The target was an ArsR family DNA-binding transcriptional regulator from Roseibium.

Target sequence: MDEDAAGESCAGEGHVCGASQAFEVQDKLAGLYRALGHPARLAILRSLSENPGACCGDIVGRLPLAQSTVSQHLQVLKDARLVTCEIRGRCCHYQVRKDILEKTIAASSAFLQAVLAGVEAQEQLSCCTDSTTNSCGKDADAPMETSID

Starting minibinder sequence: SLEDVIKEMKRIKRRLKRKYKEEKDEDDRELYKMIIFGLEEYLKHPDKAGDVEKAIKASENMISHFKRVLR

Backbone model:
């Protein structure tokens, strides 16, 4: 009856467990990308930036989209917290959340620049197979940790 | 210089961690966590191979975004 006898689905090297933690953090960012990942939703955000507090009907009048489609897209943006709505009477009045956009820009920039830096680090290691005079900066076979020249 | 912008990013990381700890809204805390994660991953590669001037500009742009979040 002990769960200790299981073959581990996580290969036990921590590599998979580290990937699980990174996946959790990246899942939050991916949710923001999914919310932004539709041309209609980008158009809605731009329209709201020009006409803050617009109702769904106002947005429909500005875009070549059916009202039910605009409403669905607004709900996706609201669930991602990229917009808010204030109900007054029979209408929601939508605004873009500037603070969420600022955080989205910061998180996206940091993540994508980290990926780019990792790509460039791997290119530096691959360049060292050609060894001696490359613009890489470091020979893979060199015993020195700093290349001085 | 690249060293200066990396030093500033480490200072910004500490400020972001403080904002994370102080933030009471769970969703906003998760946003700080995402920013901190990306910054930590970026700092794992402090030597930017290739074009140092482009690396400095990219780092300065990131710093400006972080400062808007921190204001």

All structures and outcomes described here were predicted computationally, and none was measured in an experiment.

The first candidate carried D27V, in helix 2 of the binder, and the mutation was predicted to be beneficial. Aspartate had formed a salt bridge with target R81, whereas valine simply rested against that residue. Binder L31 and F37 gained contacts with target I100 and F111, respectively, while binder D28 lost its bridge to R81 and binder M34 its contact with target A107. The new hydrophobic packing may have outweighed these losses. This candidate became the template, the design on which further mutations were made.

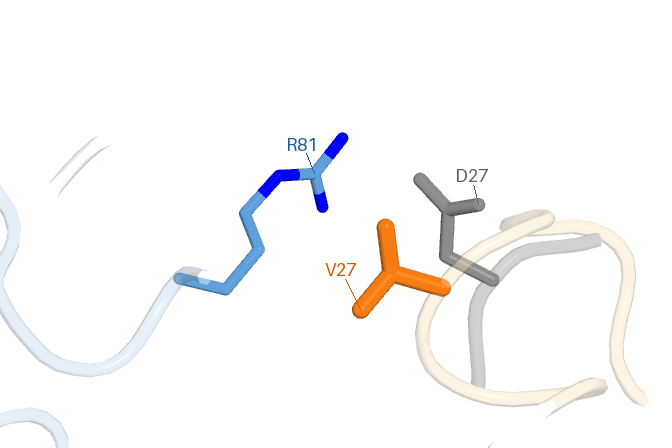
D27V beside target R81, with the old side chain in gray, the new one in orange and the target in blue. Dashes in these pictures mark polar contacts in a single prediction; the text counts only contacts that most of the models share.

E30R, also in helix 2, was predicted to be strongly deleterious. Glutamate had only grazed target K28, and arginine lay more closely against it. This brought two positive charges together, which probably cost more than the added contact was worth.

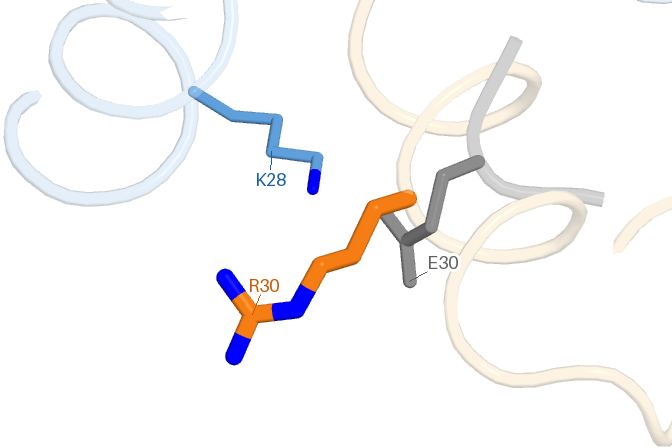
E30R and target K28.

The charge reversal K33E gave a beneficial prediction. Both side chains at this helix 2 position leaned on target V25, but glutamate also formed a salt bridge with target K28. The gain plausibly came from complementing the lysine while preserving the packing, and the mutation was added to the template.

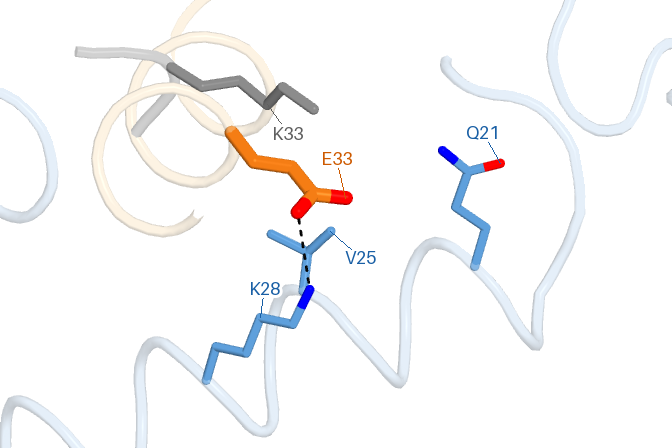
K33E with target Q21, V25 and K28.

For L31M, in helix 2, the predicted effect was neutral. Leucine had contacted target I100 and K103; methionine kept K103 and exchanged I100 for target L32 and T104, while binder D28 gained a salt bridge with target R97. One hydrophobic arrangement seemed about as good as the other, and the template kept leucine.

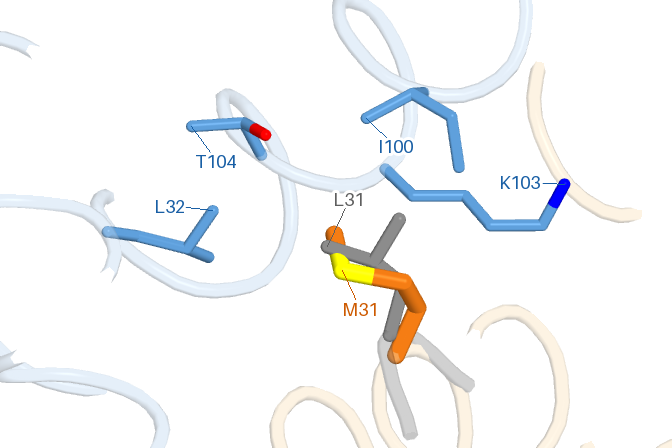
L31M among target L32, I100, K103 and T104.

The next candidate combined E3M and E30D, which together were predicted to be beneficial. Position 3, in helix 1, made no consistent contact with the target before or after. At position 30, the shorter aspartate stayed against target K28 and added a salt bridge to it. That polar contact offered a possible explanation, but neither mutation was tested alone, so the credit could not be assigned. Both were carried forward.

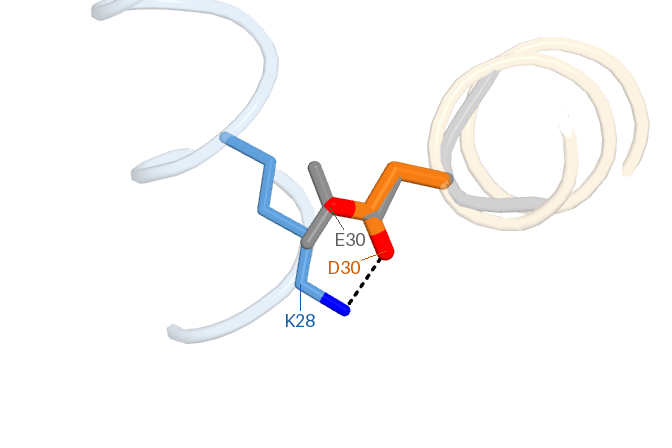
E30D next to target K28.

Y42E, further along helix 2, had a strongly deleterious predicted effect. The tyrosine had covered target Q113, A114 and A117, whereas glutamate found no stable partner. The binder shifted and, among other rearrangements, its F37 lost target Q26 and F111 and its E33 approached the like-charged target E24. This alanine-rich surface appeared to suit a broad ring far better than a carboxylate.

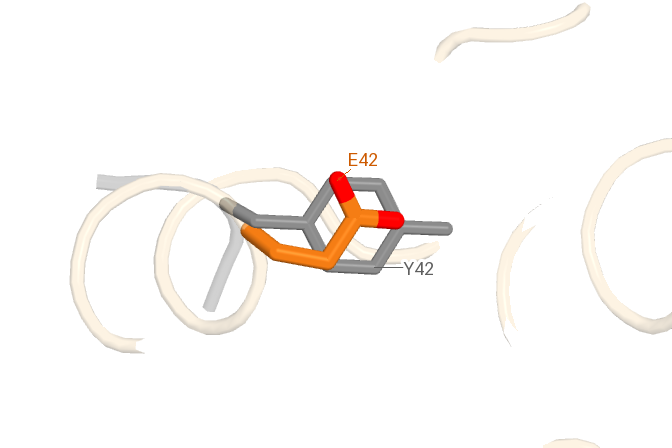
Y42E, with the old binder superimposed on the new pose.

Y32N was likewise predicted to be highly deleterious. From helix 2, tyrosine had lain against target K103, which asparagine scarcely reached. An aromatic ring can shield the hydrocarbon portion of a lysine, and the small polar amide was presumably a poor substitute.

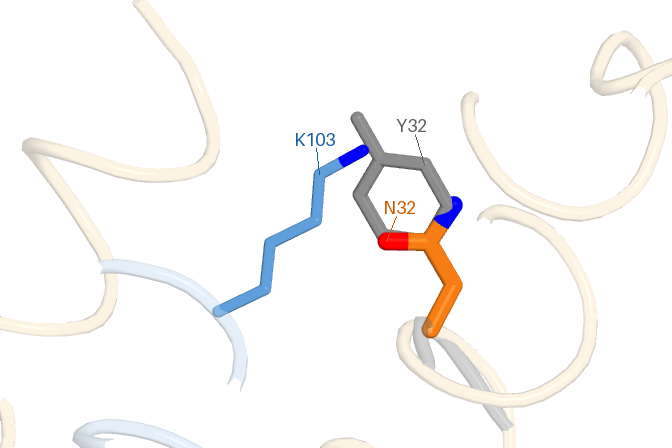
Y32N alongside target K103.

With I35K, the prediction was again severely deleterious. Isoleucine, in the middle of helix 2, had fitted against target K103, A106 and A107. The candidate could not be placed on the target with confidence, leaving its contacts unknown, but a positive charge was probably unwelcome against two alanines and another lysine.

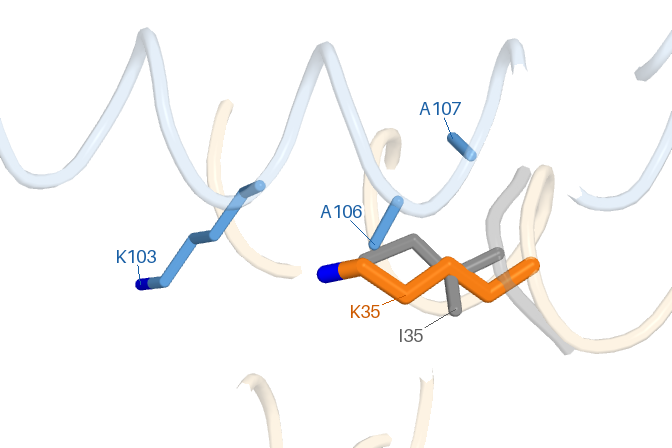
I35K with target K103, A106 and A107.

G50Y, in a binder loop, was predicted to be neutral. Glycine had only brushed target Q124, while tyrosine packed against it and made a backbone hydrogen bond with it. Binder K54 also gained a salt bridge with target E120. These additional contacts brought no evident advantage, and glycine was retained.

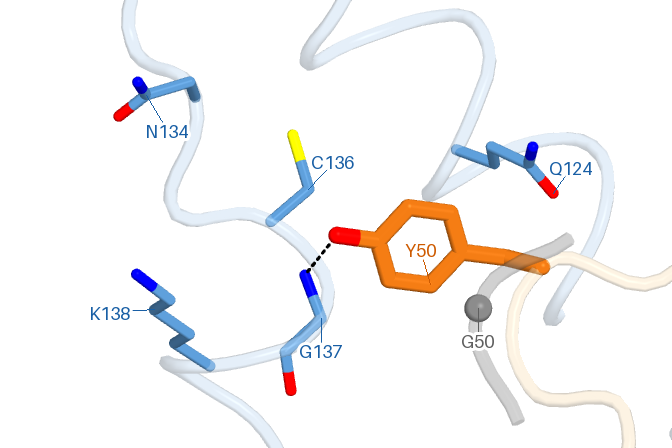
G50Y with target Q124, N134, C136, G137 and K138.

The prediction for I35M was deleterious, though less so than for lysine. Methionine touched the same target residues as isoleucine (K103, A106 and A107), and binder K54 paired with target E120, so the contacts did not explain the decline. The branched, less flexible isoleucine may simply have fitted better.

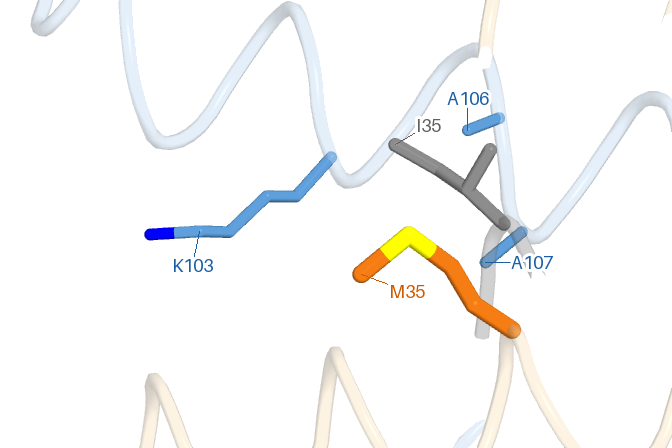
I35M against target K103, A106 and A107.

Lengthening an acidic loop residue through D25E made no appreciable predicted difference. The salt bridge from this position to target R81 disappeared, while one formed between binder D28 and target R97, perhaps in compensation. The template was unchanged.

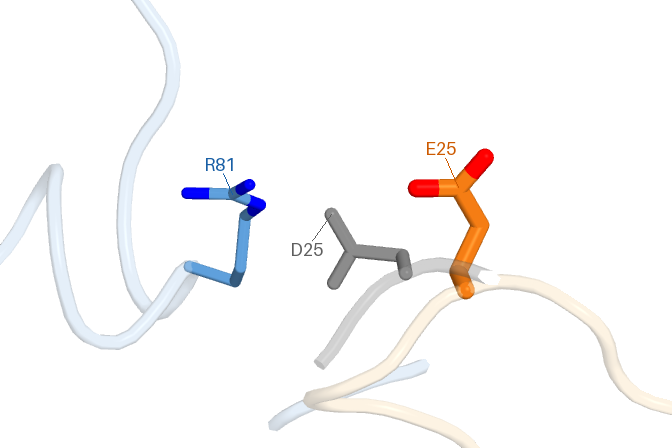
D25E and target R81.

G50D was also predicted to be neutral and was not adopted. Aspartate made fuller contact with target Q124 than glycine had. Together with the tyrosine result, this suggested that touching Q124 contributed little.

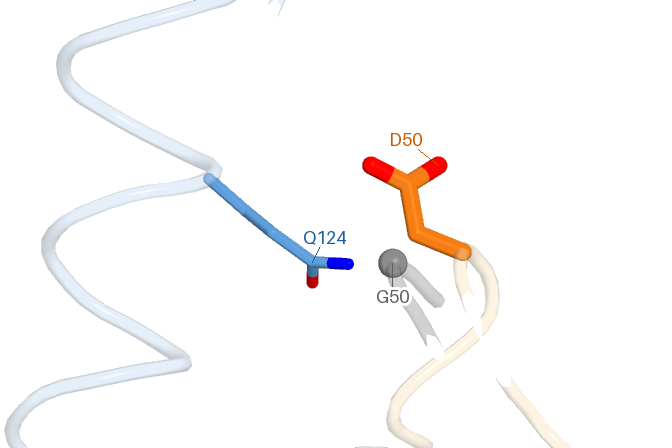
G50D beside target Q124.

In helix 3, F66P was predicted to be strongly deleterious. The phenylalanine ring had lain across target A106 and A110, and no reliable arrangement of the complex emerged with proline in its place. Proline offers much less hydrophobic surface and lacks the backbone amide hydrogen needed for a regular helix. Lost packing, a distorted helix or both could therefore have been responsible.

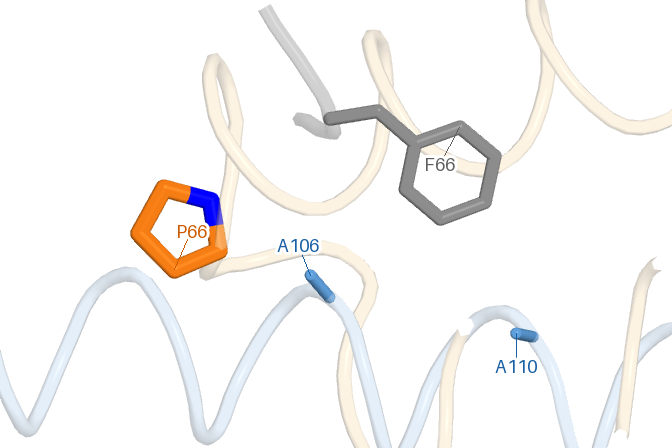
F66P with target A106 and A110, the variant superimposed on the earlier design's pose.

A candidate pairing D25E with E41R received a deleterious prediction. As before, binder position 25 lost target R81 and binder D28 gained target R97. Since D25E alone had been neutral, the comparison implicated E41R, at least in this combination. Both glutamate and arginine at this helix 2 position only skimmed target A114, however, so the contacts left the cause unclear.

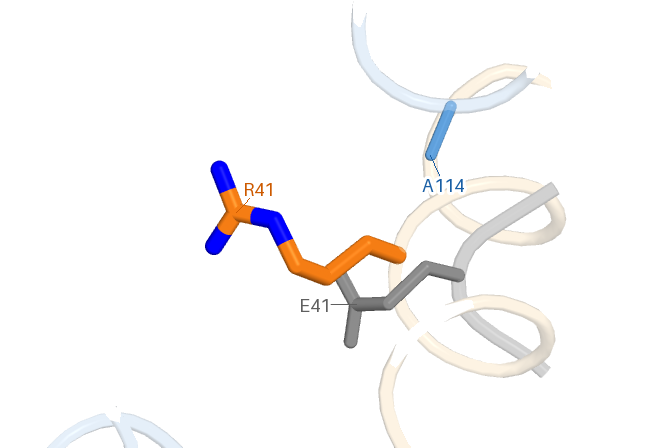
E41R near target A114.

D30N, which removed a negative charge from helix 2, was predicted to be neutral. Asparagine remained against target K28 and replaced the salt bridge with a hydrogen bond, while binder K54 gained a bridge to target E120. A short polar side chain able to engage the lysine thus appeared sufficient, even without a charge. The template retained aspartate.

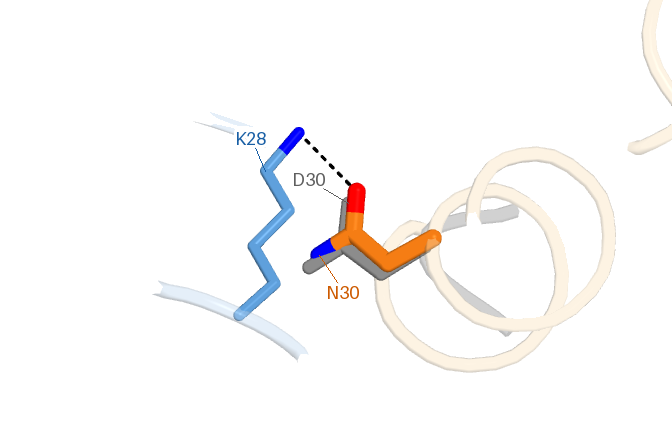
D30N beside target K28.

E33F had a deleterious predicted effect. Phenylalanine kept the contact with target V25 and extended to target Q21 and E24, but could not reproduce glutamate's salt bridge with target K28. Elsewhere, binder M34 gained target L32, binder F37 lost target Q26 and F111, and binder D30 came close to the similarly charged target E24. The added packing apparently failed to repay these losses, consistent with glutamate having also outperformed lysine here.

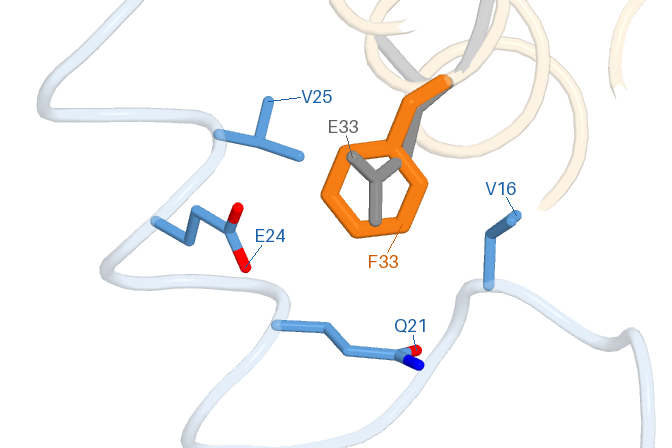
E33F with target V16, Q21, E24 and V25, the old binder superimposed on the new pose.

The best design was therefore the template carrying E3M, D27V, E30D and K33E. Together, these mutations were predicted to be strongly beneficial relative to the starting minibinder, and the interface was modelled with confidence.

Final minibinder sequence: SLMDVIKEMKRIKRRLKRKYKEEKDEVDRDLYEMIIFGLEEYLKHPDKAGDVEKAIKASENMISHFKRVLR

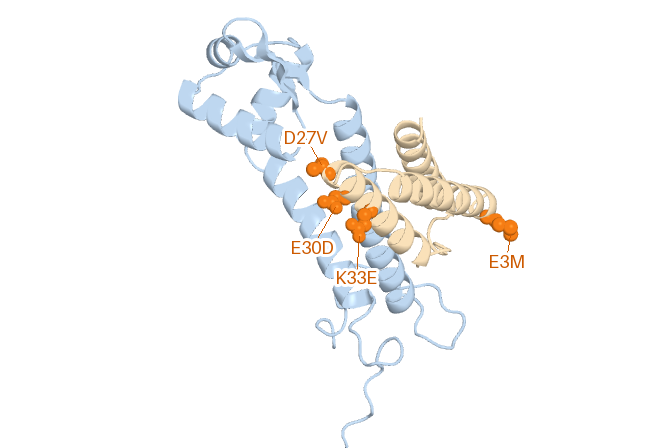
The whole final complex, with the target in pale blue, the binder in pale orange and the side chains that differ from the start as orange spheres.

Overall, the predictions favored a binder that covered the alanine-rich helical surface between target K103 and A117 with hydrophobic and aromatic side chains. Binder Y32, I35, Y42 and F66 appeared to carry this interface. The preferred residues were aromatic at positions 32, 42 and 66, although each was compared with only one very different substitute, and isoleucine at position 35, where even methionine fell short. Binder position 31 accepted leucine or methionine, and valine was preferred to aspartate at position 27. Binder M34 and F37 also packed against the target, but were never mutated.

Around target K28, the predictions favored glutamate at binder position 33 and a short polar partner, aspartate or asparagine, at position 30. The mutations tried at binder loop positions 25 and 50 made little difference on their own. The predictions argued against a positive charge facing target K28, charged or small polar residues in place of the hydrophobic anchors, proline at position 66 and, less directly, arginine at position 41.